Mutating a nanobody against a bacterial winged helix regulator

The target is a bacterial transcriptional regulator of the winged helix family, possibly a single domain of it: MGKVMILSFSEDEEDVCQRMLQIISESPRFEGCNVLQVEKHLSIGGMKLNLAEKNVVIHGAEVMLTNREFEILYLLAQSPGRVFSKEQIYDIVWQEPYSGDYNIVMSHIRHIREKIEDNPGKPLYCRTAN

The binder starts as this nanobody, numbered sequentially along its chain: QVQLVESGGGLVQAGGSLRLSCAASGSIFRILEMGWYRQAPGKQRELVAVISGRGRTNYADSVEGRSTISSDNAKNTVYLQLSSLKPEDTAVYYCNAIVRSESLDNLPPPYWGQGTQVTVSS

Predicted complex (target, then binder):
């Protein structure tokens, strides 16, 4: 009788997971391995974004964002090192013809900073090219 | 659901030019941004140039003045013209796209192409 094994790894156990996958890859007759990502996170420093739940945990505390706020933060987090202008953020997130008021972007940025930054005037996570 | 196919890479002499193309296909409702990143051996992937669905462009300092990004929205295709090429431009160039496949979906993850090698010889 064959055997089935189901293993769950935390983020800090990725190296163990990769070593097990390497052992399996060295066994060409073994065909029954599927790797499922149970929950997707994007982690930057002390901040975790949960894509499925659309929530943010920072320093262990959950922060509630509006859908628009989460989309902006997620956009910034996907491109570490890239600085976006308010015009670029508008073009990507609002999905509408330009209305002439990019101040709506800055209003959302201010609200995000107030919710997630220790010092909103010197942001660590929500930085823009202004 | 969305595939990006790059073309136009290759070997070129310093001072020469190349034109890279990237075509997006699949379930596309709206392209929000497309563009190019590059990764040289041992370095992190870096932005080269992007163009939004509304035509706004942005260039990395390292290629500004030597590159032009453009789009053909009817073909869901973006082009990067590189000129005055230097050996430092040698890298794998990756197409990137931020695309919504349905009008009401959440912000999707970005899509990446497989990359095309550009090699600039001295």

All structures and effects below are computed predictions, plausible but untested by experiment.

1. What do D105N and P110M do in the binder's CDR3 loop? Result: Computed binding goes up, and this becomes the parent sequence. D105 had no stable contact, while N105 grazes the target's K54 and E71. M110 rests against the target's Q78, as the proline did. Removing a negative charge near the target's E71 may help, but the two mutations cannot be judged separately.

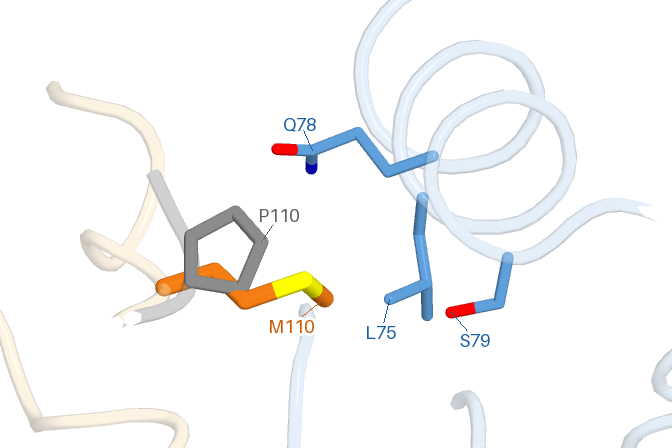
P110M near the target's L75, Q78 and S79, with the old binder overlaid on the new pose; in close-ups the old side chain is gray, the new one orange and target residues blue. Here and below, any dashes link polar atoms that lie close in one sampled model; some don't hold up in repeat predictions, and the text doesn't count them.

2. How does the binder respond to L32F in CDR1 with N106Q in CDR3? Result: The pair is predicted to be very harmful and is dropped. In the parent, L32 lies against the target's I92 and Q95, and the backbone of N106 hydrogen bonds to that same Q95. The variant cannot be placed reliably on the target, so there are no new contacts to explain the loss.

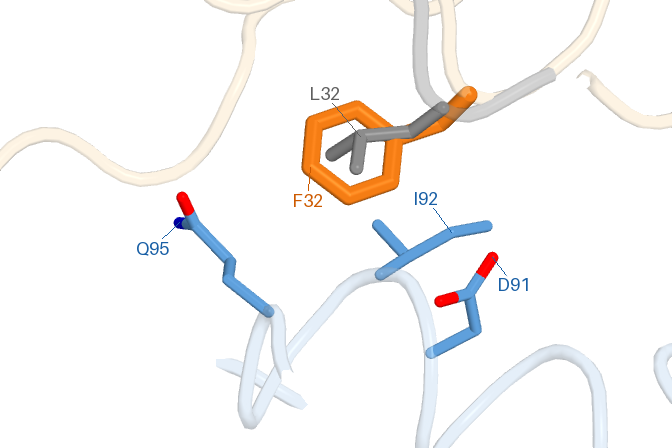
L32F with the target's D91, I92 and Q95.

3. What happens with L104M alone, in CDR3? Result: Predicted affinity rises, and the mutation is kept. L104 leaned on the target's Q95, whereas M104 has no lasting contact. Elsewhere, the binder's R30 and R100 gain hydrogen bonds to the target's Q95 and its R56 gains one to the target's Y102, while the binder's S101 and P108 let go of Q95. The benefit seems indirect, perhaps from opening Q95 to other partners.

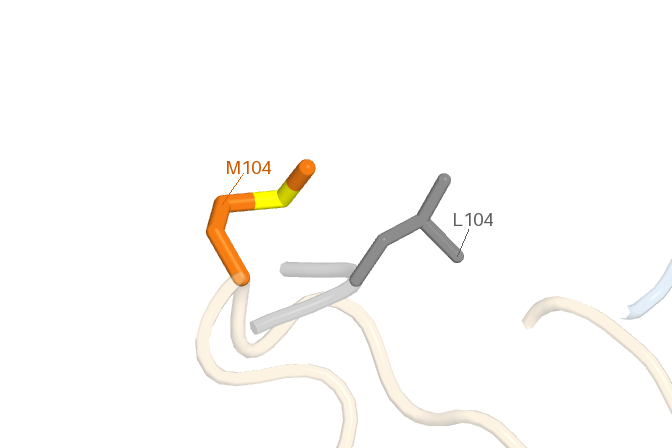
L104M, with the old binder overlaid on the new pose and no target residue near enough to draw.

4. What about R30S and L32W in CDR1, together with N105D and L107D in CDR3? Result: They are predicted to destabilize the complex severely, so the parent stays. Positions 30 and 105 lose their hydrogen bonds to the target's Q95 and K54. L107 had nestled among the target's K54, F70, E71 and Y74, a largely hydrophobic setting that should suit aspartate poorly. The binder adopts a different pose, with D107 meeting the target's R68 and W94, and W32 against the target's S107, H108 and H111.

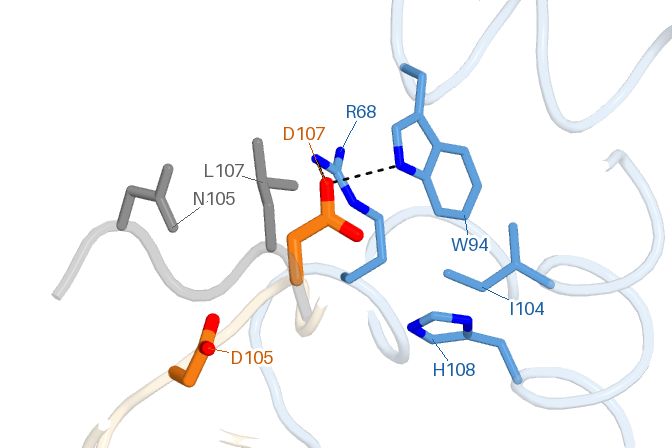
L107D and N105D with the target's R68, W94, I104 and H108, the old binder overlaid on the new pose.

5. Where does R54Y in CDR2 lead when joined by I98T, R100S and P109T in CDR3? Result: The set is predicted to be helpful and forms the new parent sequence. R54 made a salt bridge with the target's D91. Y54 instead lays its ring along the target's D91, Q95, E96 and P97 and hydrogen bonds to the backbone of Q95 and E96. T109 offers the target's Y74 a hydrogen bond that proline could not make. These gains may outweigh the losses at T98 and S100, which now only brush the target's I92 and Q95, respectively.

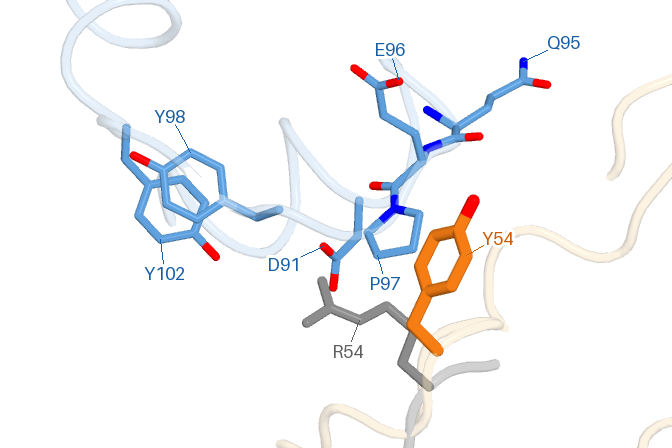
R54Y with the target's D91, Q95, E96, P97, Y98 and Y102.

6. What comes of R30W and L32P in CDR1, N58T in CDR2 and L107F in CDR3? Result: Predicted affinity falls steeply, and all are discarded. Each replaced residue had a role: R30 and N58 hydrogen bonded to the target's Q95 and Q88, L32 touched its I92 and Q95, and L107 sat among its L51, K54, F70 and Y74. No trustworthy pose emerges for the variant, leaving the cause open.

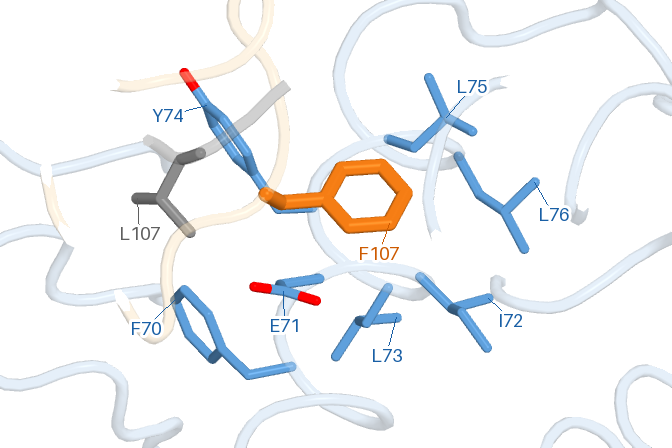
L107F with the target's F70 through L76, the variant overlaid on the earlier design's pose.

7. What if L32N in CDR1 is combined with the CDR3 reversions T98I and S100R? Result: This is predicted to stabilize the complex, and all three enter the parent sequence. N32 keeps leucine's contact with the target's I92 and adds a hydrogen bond to its Q95. I98 reaches the target's hydrophobic L75, F84 and I92 more fully than threonine did. R100, far longer than serine, forms a salt bridge with the target's E71 and hydrogen bonds to its Q95 and I92 backbone. Any of these could contribute.

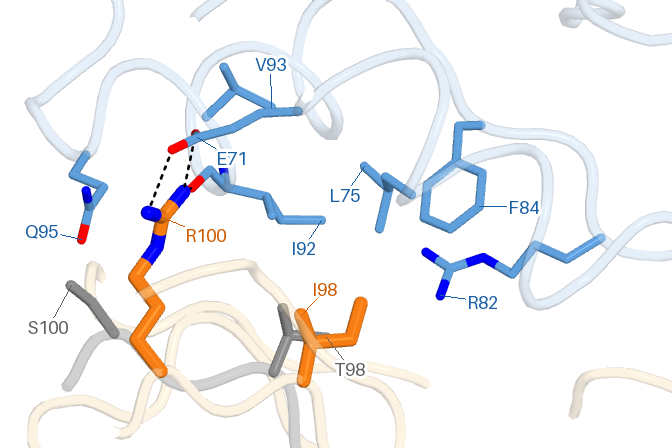
T98I and S100R with the target's E71, L75, R82, F84, I92, V93 and Q95.

8. How do N32L in CDR1 and N105G, T109P and M110L in CDR3 fare? Result: Computed binding goes down, so the parent is retained. L32 and P109 cannot supply the hydrogen bonds that N32 and T109 made to the target's Q95 and Y74. G105 loses asparagine's bonds to the backbone of the target's L51 and A52. L110 still holds the target's Q78 but lacks methionine's reach to S79 and F84. The cost is probably shared.

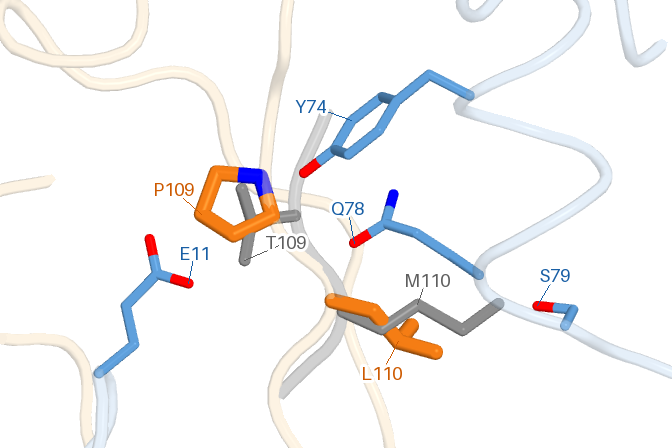
M110L and T109P with the target's E11, Y74, Q78 and S79, the old binder overlaid on the new pose.

9. What is the effect of P108L, T109I and Y111H, all in CDR3? Result: The trio is predicted to be harmful and is not adopted. P108 fitted against the target's E71, Y74 and I92, while L108 shifts toward I92 and V93. I109 still touches the target's Y74 but has no hydroxyl to bond with it. Position 111 stays out of contact, so the other two mutations are the likelier causes.

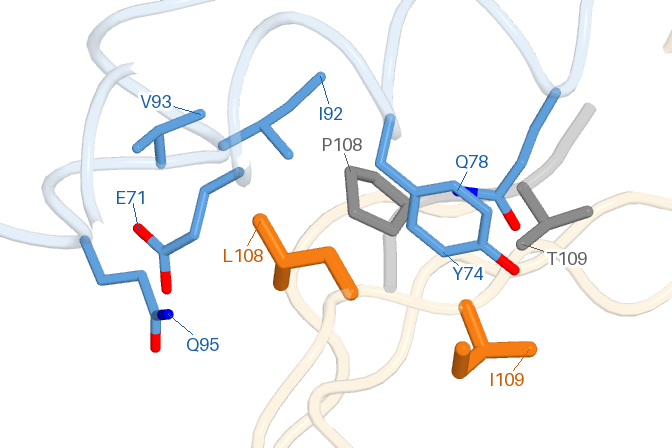
P108L and T109I with the target's E71, Y74, Q78, I92, V93 and Q95.

10. What follows from N32A in CDR1 with S52I and Y54D in CDR2? Result: Predicted affinity falls, and the parent stands. A32 and I52 still touch the target's I92 and D91, respectively, but give up hydrogen bonds to its Q95 and D91. D54 keeps none of tyrosine's contacts, plausibly because it is short and shares the negative charge of the target's D91 and E96.

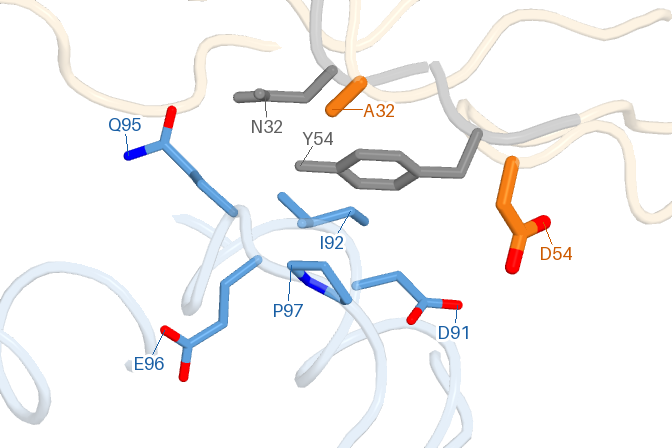
Y54D and N32A with the target's D91, I92, Q95, E96 and P97.

11. What do the prolines of R100P and S103P do to CDR3? Result: They are predicted to destabilize the complex greatly and are set aside. P100 loses all of arginine's links to the target's E71, I92 and Q95. S103 only skimmed the target's E11 and K40, and P103 has no steady partner. The binder's I98 also slips off the target's L75 and F84, suggesting that the prolines reshape the loop.

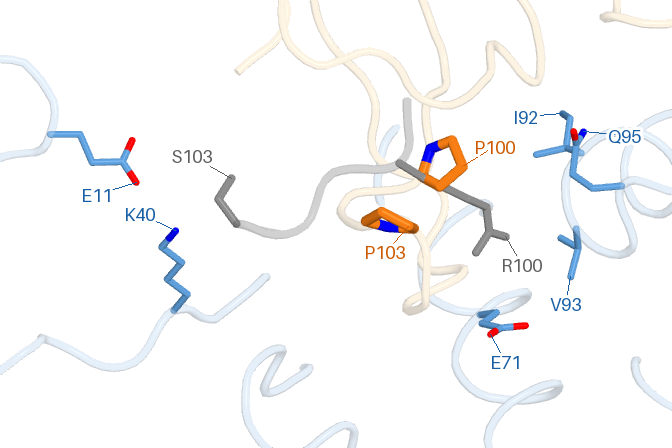
R100P and S103P with the target's E11, K40, E71, I92, V93 and Q95.

12. How do the new charges of S27D in CDR1 and P108R and Y111D in CDR3 play out? Result: Computed binding goes down sharply, leaving the parent unchanged. Positions 27 and 111 make no stable contact before or after. R108 leaves proline's place against the target's E71 and Y74 and hydrogen bonds to the backbone of its I92 and V93. The binder's R100 loses its bonds to the target's E71 and I92, so the two arginines may compete for one site.

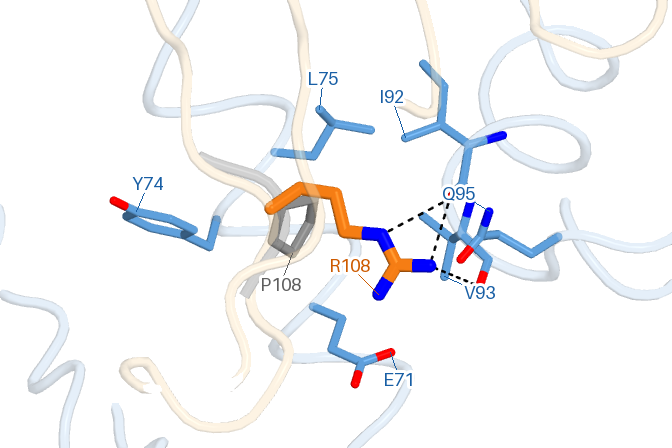
P108R with the target's E71, Y74, L75, I92, V93 and Q95.

13. What happens with N32F in CDR1, Y54I in CDR2, and S103T and P108E in CDR3? Result: This set is predicted to be strongly harmful and goes no further. F32 touches the target's Q95 without asparagine's hydrogen bond. I54 trades tyrosine's broad contact for a glancing one with the target's D91, and T103 loses a faint contact. E108 gains a hydrogen bond to the target's Q95 but sits close to its E71, where like charges probably repel.

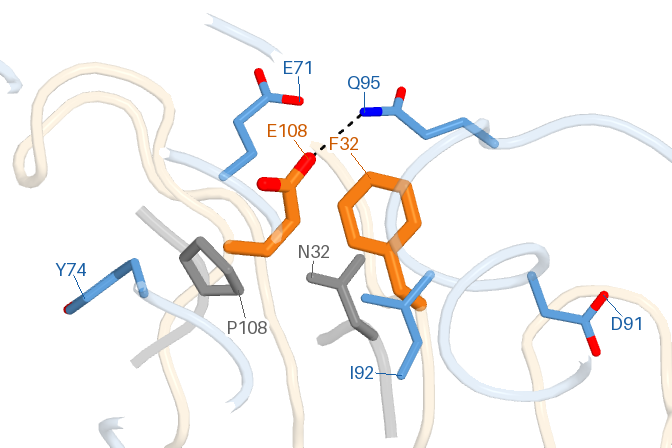
P108E and N32F with the target's E71, Y74, D91, I92 and Q95.

14. And R100W, S103E, N105S and L107R, all within CDR3? Result: Predicted affinity falls a long way, and none is kept. W100 lies against the target's Q95 but lacks arginine's salt bridge and hydrogen bonds. Neither E103 nor S105 holds the target, so N105's backbone partners go unused. R107 hydrogen bonds to the backbone of the target's L51, yet loses leucine's contact with its F70 and K54. Charge probably suits that spot poorly, as with aspartate in step 4.

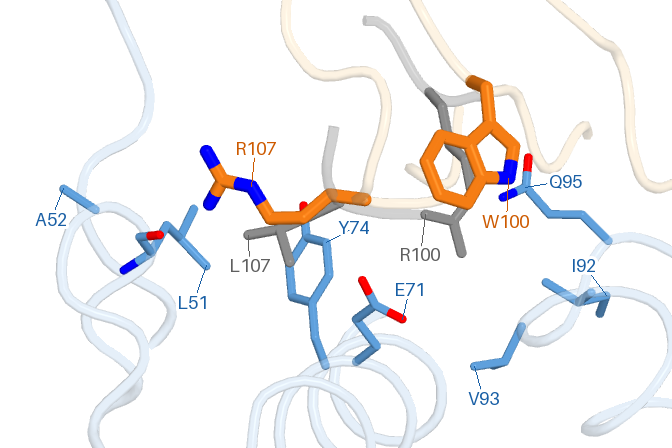
L107R and R100W with the target's L51, A52, E71, Y74, I92, V93 and Q95.

15. What do S101R and S103T do in CDR3? Result: The pair is predicted to be harmless but brings no clear gain, so the parent stays. S101 had no regular partner, while R101 forms a salt bridge with the target's E11. The backbone of T103 hydrogen bonds to the target's K40, which S103 only grazed. These peripheral bonds may be worth little more than the bonds to water they replace.

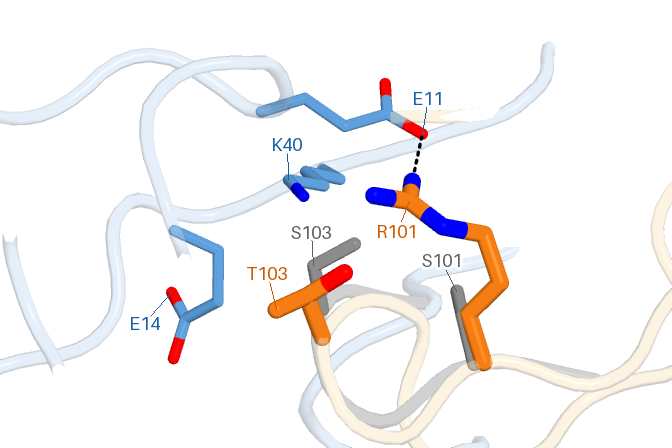
S103T and S101R with the target's E11, E14 and K40.

16. What does P108Y do on its own in CDR3? Result: It is predicted to destabilize the complex markedly and is rejected. Y108 keeps proline's contacts with the target's E71, Y74 and I92 and extends to its L75 and V93. However, the binder's I98 loses the target's L75 and F84, and its N32 loses the hydrogen bond to the target's Q95. The large ring seems to crowd its neighbors, and losing proline's rigidity may matter too.

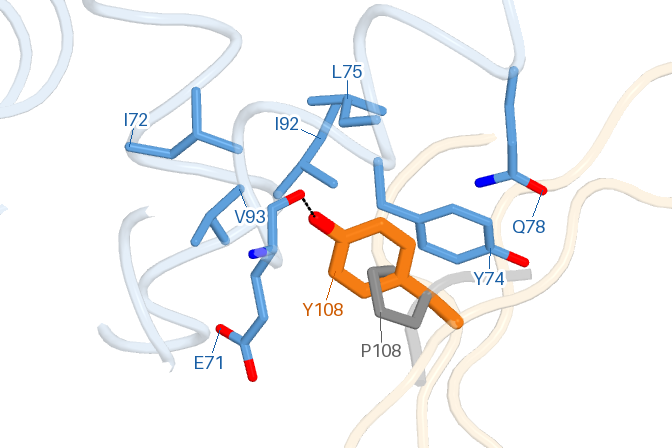
P108Y with the target's E71, I72, Y74, L75, Q78, I92 and V93, the old binder overlaid on the new pose.

The best design comes from step 7. It carries L32N, R54Y, L104M, D105N, P109T and P110M, has a confidently modelled interface, and is predicted to bind far better than the starting nanobody.

Its sequence is: QVQLVESGGGLVQAGGSLRLSCAASGSIFRINEMGWYRQAPGKQRELVAVISGYGRTNYADSVEGRSTISSDNAKNTVYLQLSSLKPEDTAVYYCNAIVRSESMNNLPTMYWGQGTQVTVSS

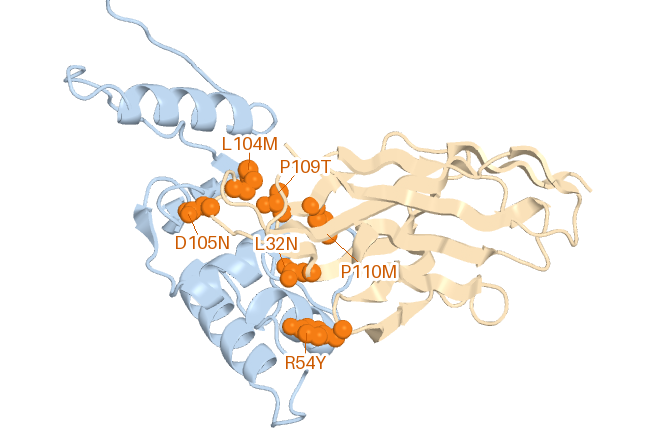
The final complex, with the target pale blue, the binder pale orange and side chains that differ from the start as orange spheres.

So what does this target want? The predictions favor a CDR3 that covers the target's L51, F70, Y74, L75, F84 and I92 with nonpolar side chains of moderate size: I98, L107, P108 and M110. Around these, they favor well-placed polar groups, with the binder's R100 reaching the target's E71 and Q95, N32 bonding to Q95, N105 to the L51 and A52 backbone, and T109 to Y74.

In CDR2, the favored design lays Y54 along the target's Q95 to P97, while S52 and R56 hold the target's D91. The binder's E33 and Y37 engage the target's R82, though these two were never varied.

The predictions most clearly disfavor replacing the binder's P108: every variant that did so lost ground, including tyrosine alone. With less certainty, since the mutations came in groups, they argue against aromatics at binder position 32, aspartate or isoleucine at 54, proline or tryptophan at 100, and charge at 107.